The target is the IIA subunit of a PTS fructose transporter from Rhodobacterales, or possibly one domain of it.

Target sequence: MIGIVIVGHGRLAEEYLAAIEHVMGPQKGIRAVSIAAECDRSKKQSEICDVANFVDTGTGVIVVTDMFGGSPSNLSMKACDCDNRRILYGANLPMLLKLAKSRTMSVDQALNVSMEAGKKYINCCNGSAGI

The site is mostly loops, with a short stretch of helix and a little strand. The binder is an antibody Fv, whose heavy chain (HC) and light chain (LC) are each numbered sequentially.

Starting design: VH: QVQLQQSGPRLVRPSQTLSLTCAISGDSITNPDHFWSWIRQSPSRGLEWLGRTYASNPKTNKYAVSVESRITVNPDTSRNQFTLQLNSVTPEDTALYYCARATVRPDVLLLFDYWGQGTLVTVSS VL: QSALTQPASVSGSPGQSITISCTGTSSDMRSDEYLHWYQQHPDKAPKVLLYEVSKRPSGVSSRFSGSKSGNTASLTISGLQAEDQADYHCQSFISSGRLVFGGGTKLTVL

The two are predicted to dock like this:
Amino acid sequence: MIGIVIVGHGRLAEEYLAAIEHVMGPQKGIRAVSIAAECDRSKKQSEICDVANFVDTGTGVIVVTDMFGGSPSNLSMKACDCDNRRILYGANLPMLLKLAKSRTMSVDQALNVSMEAGKKYINCCNGSAGI
Amino acid sequence: QVQLQQSGPRLVRPSQTLSLTCAISGDSITNPDHFWSWIRQSPSRGLEWLGRTYASNPKTNKYAVSVESRITVNPDTSRNQFTLQLNSVTPEDTALYYCARATVRPDVLLLFDYWGQGTLVTVSS
Amino acid sequence: QSALTQPASVSGSPGQSITISCTGTSSDMRSDEYLHWYQQHPDKAPKVLLYEVSKRPSGVSSRFSGSKSGNTASLTISGLQAEDQADYHCQSFISSGRLVFGGGTKLTVL
Repeated sequence: MIGIVIVGHGRLAEEYLAAIEHVMGPQKGIRAVSIAAECDRSKKQSEICDVANFVDTGTGVIVVTDMFGGSPSNLSMKACDCDNRRILYGANLPMLLKLAKSRTMSVDQALNVSMEAGKKYINCCNGSAGI
Repeated sequence: QVQLQQSGPRLVRPSQTLSLTCAISGDSITNPDHFWSWIRQSPSRGLEWLGRTYASNPKTNKYAVSVESRITVNPDTSRNQFTLQLNSVTPEDTALYYCARATVRPDVLLLFDYWGQGTLVTVSS
Repeated sequence: QSALTQPASVSGSPGQSITISCTGTSSDMRSDEYLHWYQQHPDKAPKVLLYEVSKRPSGVSSRFSGSKSGNTASLTISGLQAEDQADYHCQSFISSGRLVFGGGTKLTVL
């Protein structure tokens, strides 16, 4: 089953994990890592690698970050410098929920369906149109 | 009911290949919630995890470092079974070999919940 | 070698409590979710005894309990009975899909 590491600024990763578990119940093999404004970058990079290794049951790991090019992405690159690991950035809750339901797929398939779900549910409406 | 039934020769000569088969009933080898594993037991080393296959994605097969150059675990989806091949055996490969199912579900990870009956394999000339 | 360390043997009299230890590195013992115990009677395959340190599957007596402190997990058998005479194995996760077992502990009921 694909391991998932959520890495984000402040408490964002922890709150995403809490939201996933609120909707789906407890989820083994999903962990959150917080990046504080003033963190030891070397220790945090090692922490992300260790957490990725720990959730890796042997079918892959996806590290999910809040945005491209931020500290969460940059510090996660080493954790994904091996086969069958990928970084998925620009997370939102629909993307994360789809990913959590797709953990028996291949890493590439899980990425594709999760990115599609994240994009599909970005839209707009007026407050009187939708039911 | 899930049952794992082992078969294969009990005597193998040094330098030959040890081959064992595990037949599955009551579950599918393609069940994405399970790994299909080989574990051996000897008085000197106890239980030793050798490796496993994941029939949904066999490219993700994993093996113990101690045997990874000599071992192959292959699914046979048409017969609902999987095999162990251990090449270039020595007397140190003499052991009781088990196949086992491991859980890979969101509620329980890497628990060996069903085991085969065991096959004592002797490696000697 | 990253094998988990268990005592080779433990003994006790009926009605006593005994404890079997399983010690690993901080990385081997990092999480509860991979730490499992198996009971193996003579000439039989192992079977699940406890999972995730202390959880009992259906059909396992409440006389079996587990705990973990630091890098040591403990299996405790209270009210020792003759049928408890077996081998006991701990399991943990190393990393990246690789598993390890302890060397096993033979329990003798006197």

On the target, the site includes Met1, the basic Lys28 and Arg31, the helical Asn53 and Phe54, and the loop from Asp56 to Thr59. All structures and effects come from a predictive model's assessment of the interface, and none is confirmed by experiment. Each trial mutates the best design so far, called the template.

LC Tyr34, in CDR-L1, lies against target Phe54 and hydrogen bonds to its backbone. What happens when Y34F removes the hydroxyl?

Prediction: A large loss, so Tyr34 stays. The model can no longer place the antibody reliably. Since the ring is preserved, the missing hydrogen bond is the likely cause.

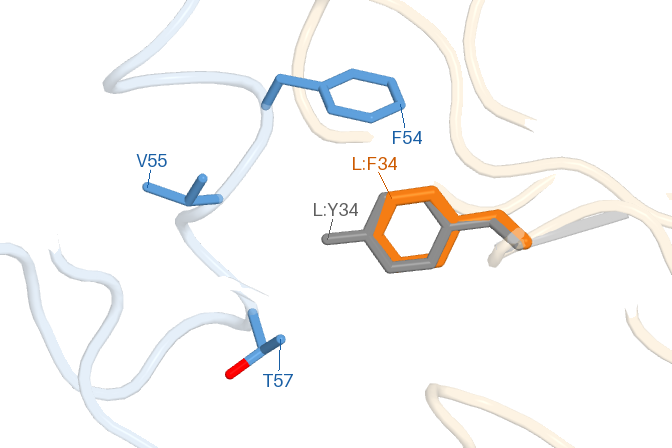
LC Y34F is overlaid on the template's pose, with the old side chain gray, the new one orange, and target Phe54, Val55 and Thr57 blue. Throughout, dashed lines are the polar contacts of just the one model drawn; the description keeps to bonds found in a majority of the models.

HC Val104, in CDR-H3, only grazes target Met1. How does the polar mutation V104N fare?

Prediction: It outperforms the template in silico and is carried forward. Asn104 rests against Met1 and hydrogen bonds to its backbone, which a valine side chain cannot do, and this probably explains the gain. Among other shifts, HC Arg52 moves its backbone bond from target Gly58 to Thr57, and LC Glu33 gains one to target Gly29.

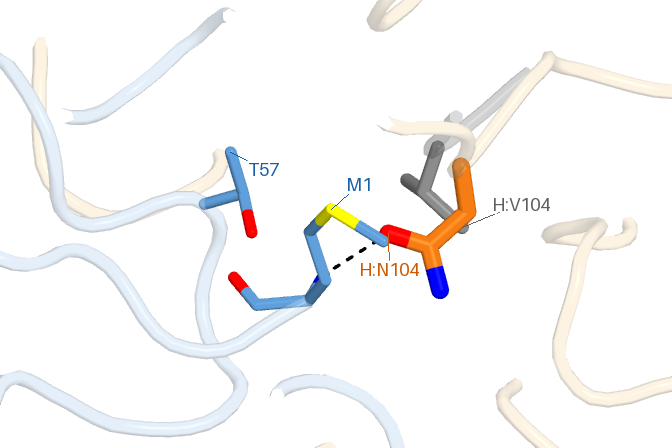
HC V104N is shown with target Met1 and Thr57.

HC Leu109, also in CDR-H3, contacts target Met1 and Lys28. What does the larger, aromatic side chain of L109Y do?

Prediction: The variant is far inferior by the score and is dropped. Tyr109 keeps both contacts and adds hydrogen bonds to target Thr57 and the Met1 backbone, while HC Lys62 loses touch with target Gly58. These contacts do not explain so large a loss, though the ring may strain the fit.

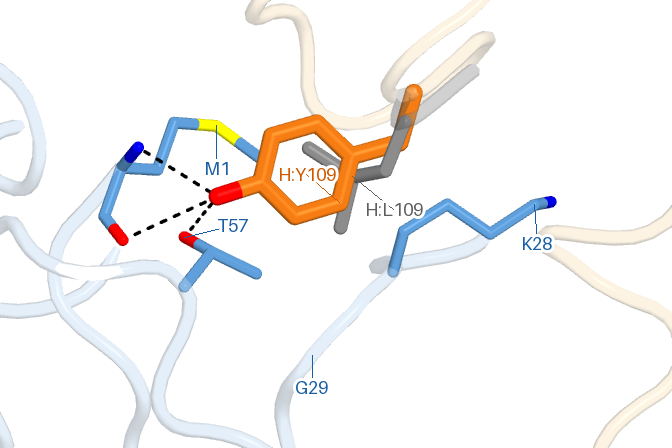
HC L109Y appears with target Met1, Lys28, Gly29 and Thr57.

HC Asn104 touches target Met1 and bonds to its backbone. What follows from N104L, similar in size but nonpolar?

Prediction: The mutation is predicted to be strongly deleterious, and Asn104 remains. No dependable binding arrangement emerges, which suggests that bulk cannot stand in for the hydrogen bond.

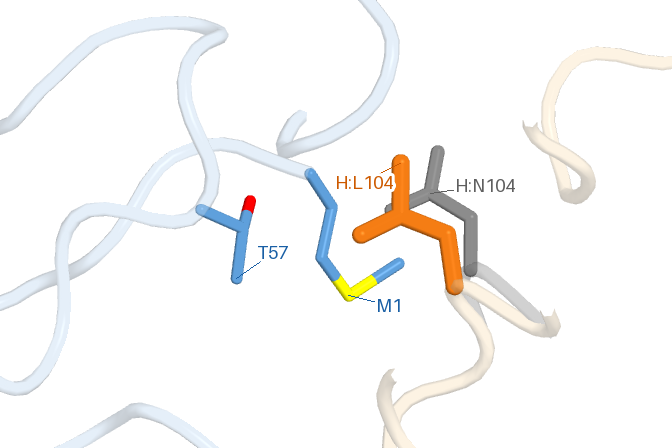
HC N104L is overlaid on the template's pose near target Met1 and Thr57.

HC Arg52, in CDR-H2, bonds to the backbone of target Thr57, while LC Glu52, in CDR-L2, forms a salt bridge with target Lys28. What is the effect of HC R52K together with LC E52R?

Prediction: The pair underperforms badly in silico and is discarded. The antibody's placement becomes uncertain. Arginine could repel target Lys28, and lysine may miss the bond to Thr57, but this trial cannot separate the two effects.

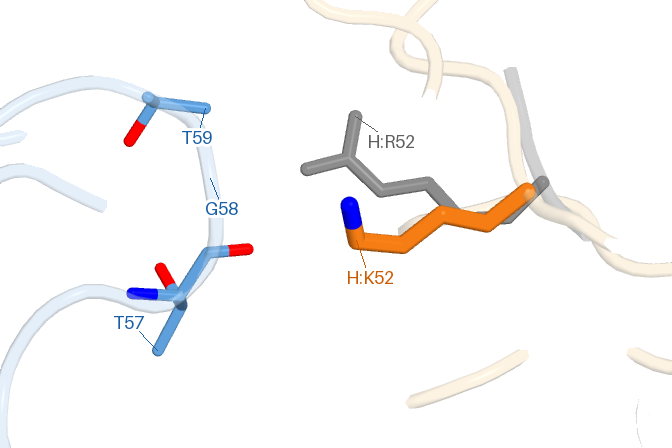
HC R52K is overlaid on the template's pose beside target Thr57, Gly58 and Thr59.

HC N104A trims the side chain that bonds to target Met1 down to a methyl group. How does the design respond?

Prediction: It is predicted to bind much worse, so the template stands. The model finds no trustworthy pose. With valine, leucine and alanine all trailing asparagine, the polar amide seems to matter more than size.

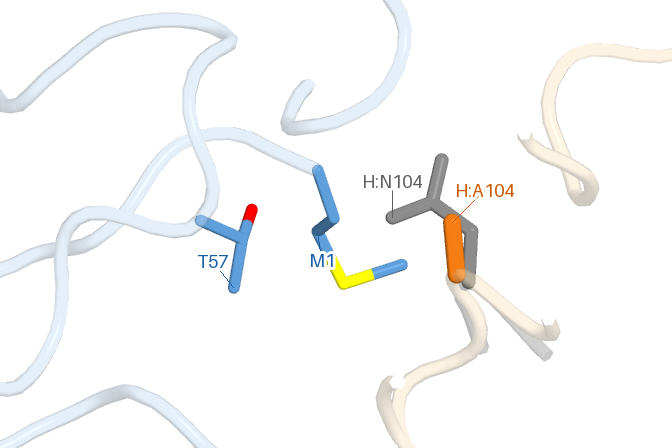
HC N104A is shown with target Met1 and Thr57.

LC Ser31, in CDR-L1, hydrogen bonds to target Arg31 and touches Phe54, while LC Ser96, in CDR-L3, now only brushes target Asn53 and Asp56. What happens when S31W and S96R enlarge both?

Prediction: A gain, and both mutations join the template. LC Trp31 gives up the hydrogen bond and lies against target Arg31 and Phe54. LC Arg96 leans on target Asn53 and forms main-chain hydrogen bonds with it and Asp56, although it nears the positive target Arg85. Broader packing and backbone pairing may outweigh that repulsion, but neither mutation can be credited alone.

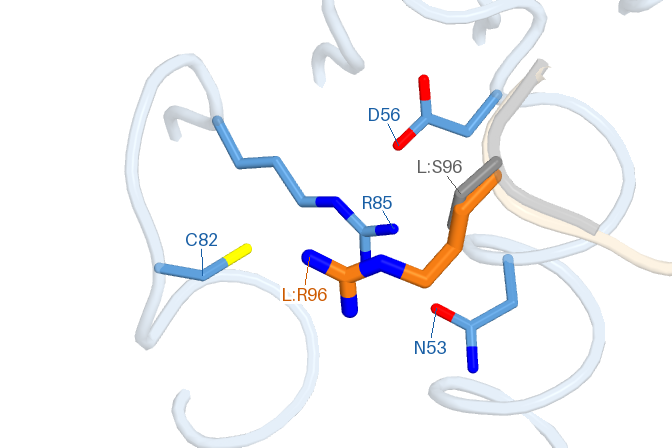
LC S96R appears with target Asn53, Asp56, Cys82 and Arg85.

LC Ser95, in CDR-L3, sits against target Asn53. What if S95G removes its side chain?

Prediction: The variant is superior by the score and becomes the template. Gly95 makes only faint contact with target Asn53, Phe54 and Asp56, so contacts do not account for the gain. Glycine's small size and backbone freedom may let the loop settle more comfortably.

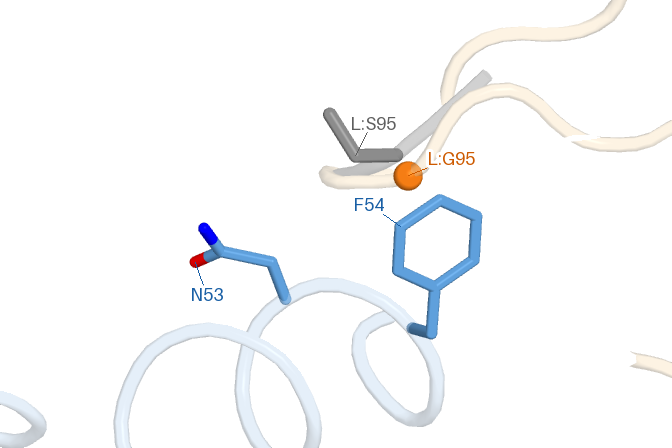
LC S95G is shown beside target Asn53 and Phe54.

LC Gly95 skims the target around Asn53. How does the branched, hydrophobic side chain of G95I compare?

Prediction: It underperforms in silico, and glycine is kept. Ile95 contacts target Asn53, but LC Arg96 loses its packing there and LC Glu33 loses its bond to target Gly29. As both serine and isoleucine trail glycine, a side chain here may hinder the loop's fit.

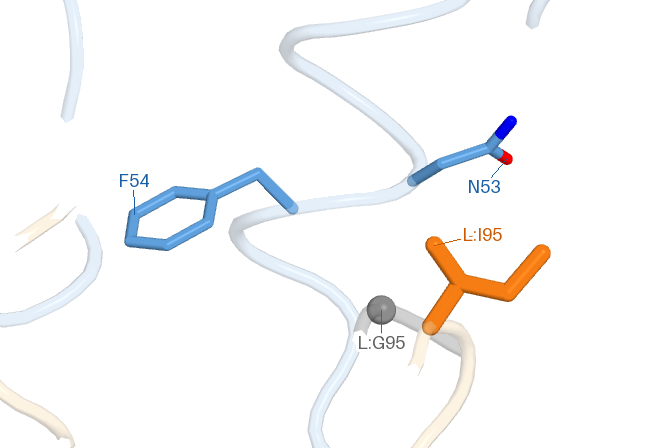
LC G95I is shown beside target Asn53 and Phe54.

LC Phe93, in CDR-L3, rests against target Phe54. What comes of trading its ring for an aliphatic group with F93L?

Prediction: The mutation is predicted to be deleterious and is not retained. Leu93 still meets Phe54, and HC Leu110 gains contact with target Thr57. The likely cost is the broad, flat surface that one aromatic ring offers another.

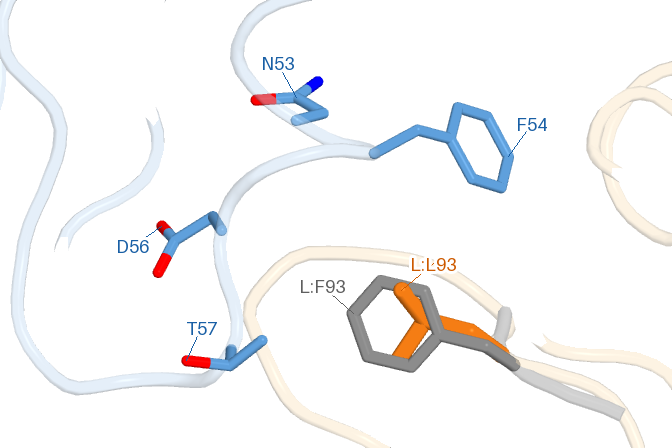
LC F93L appears with target Asn53, Phe54, Asp56 and Thr57.

HC Asp107, in CDR-H3, hardly reaches target Lys28, while LC Trp31 covers target Arg31 and Phe54. What results from combining HC D107W with LC W31D?

Prediction: The variant is predicted to bind worse, so neither is kept. HC Trp107 remains marginal. LC Asp31 forms a salt bridge with target Arg31 but leaves Phe54, which also loses LC Ser27 and gains LC Arg30 as a neighbor. The bridge may not repay the lost aromatic packing, although the HC mutation could contribute too.

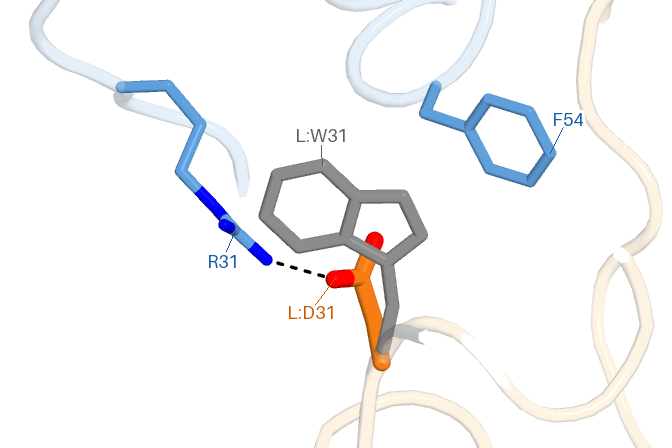
LC W31D is shown with target Arg31 and Phe54.

LC F93I puts a beta-branched side chain where Phe93 meets target Phe54. How does that shape fare?

Prediction: It is inferior by the score, and Phe93 stays. Ile93 keeps the contact, as leucine does. The two results suggest that hydrophobicity alone falls short of what the larger aromatic ring provides.

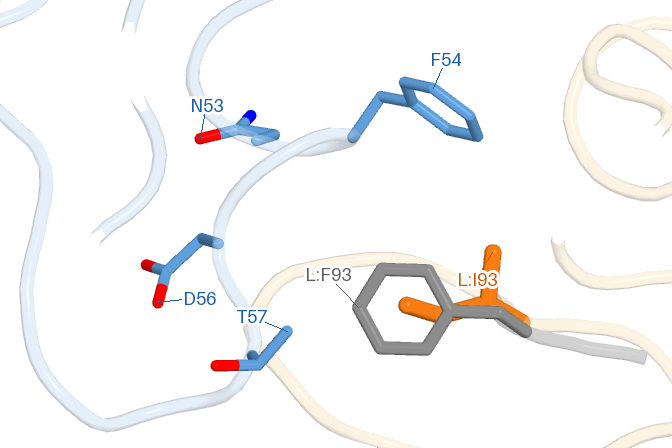
LC F93I appears with target Asn53, Phe54, Asp56 and Thr57.

LC Ser27, in CDR-L1, also touches target Phe54. What does adding a ring through S27Y do?

Prediction: The mutation is predicted to be neutral, leaving the template unchanged. Tyr27 contacts Phe54 as serine does, so the extra ring apparently adds little here.

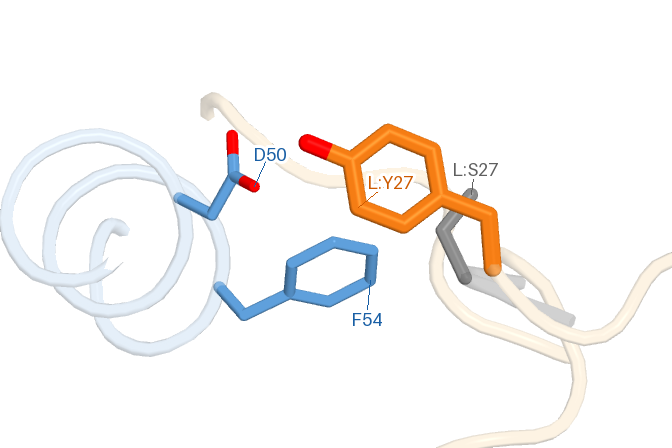
LC S27Y is shown with target Asp50 and Phe54.

HC Asp33, in CDR-H1, has a glancing contact with target Thr104, and HC Thr60, in CDR-H2, lies against target Thr59. What do D33T and T60S do together?

Prediction: No appreciable change, and the template is retained. Thr33 has no consistent target contact, while Ser60 still meets Thr59. Neither the lost charge nor the lost methyl seems important, though they are tested only as a pair.

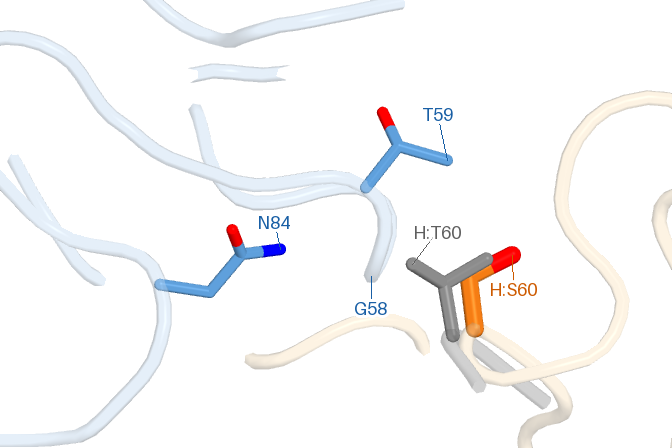
HC T60S appears with target Gly58, Thr59 and Asn84.

The best design overall carries HC V104N with LC S31W, S95G and S96R. It is predicted to bind far better than the start, and its interface is modelled with confidence.

Final design: VH: QVQLQQSGPRLVRPSQTLSLTCAISGDSITNPDHFWSWIRQSPSRGLEWLGRTYASNPKTNKYAVSVESRITVNPDTSRNQFTLQLNSVTPEDTALYYCARATNRPDVLLLFDYWGQGTLVTVSS VL: QSALTQPASVSGSPGQSITISCTGTSSDMRWDEYLHWYQQHPDKAPKVLLYEVSKRPSGVSSRFSGSKSGNTASLTISGLQAEDQADYHCQSFIGRGRLVFGGGTKLTVL

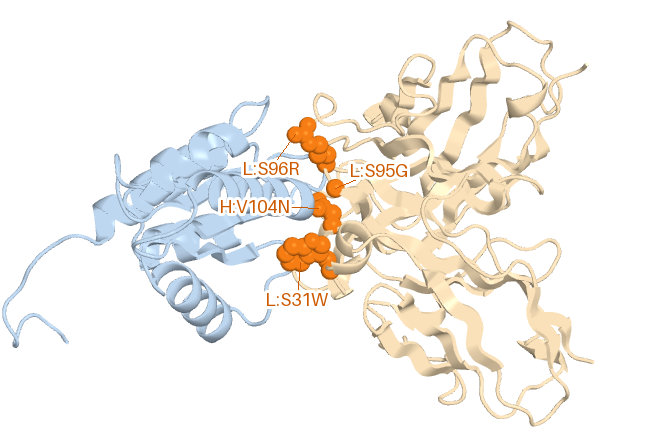
The whole final complex shows the target in pale blue, the binder in pale orange, and the side chains that differ from the start as orange spheres.

Against this target, the predictions favor polar groups that reach the backbone: an amide at HC 104 for target Met1 and a tyrosine hydroxyl at LC 34 for target Phe54. Around the Phe54 ring, they favor phenylalanine at LC 93. They also favor glycine at LC 95 and, as a pair, tryptophan at LC 31 with arginine at LC 96, which together meet target Arg31, Phe54 and Asn53. They support keeping HC Leu109 against target Met1 and Lys28 and, on joint evidence only, HC Arg52 at target Thr57 and LC Glu52 opposite Lys28.

The predictions disfavor nonpolar replacements at HC 104, tyrosine at HC 109, loss of the LC 34 hydroxyl, aliphatic residues at LC 93 and bulk at LC 95. Added contacts alone do not ensure a predicted gain, so each side chain needs to suit both the space and the chemistry it faces.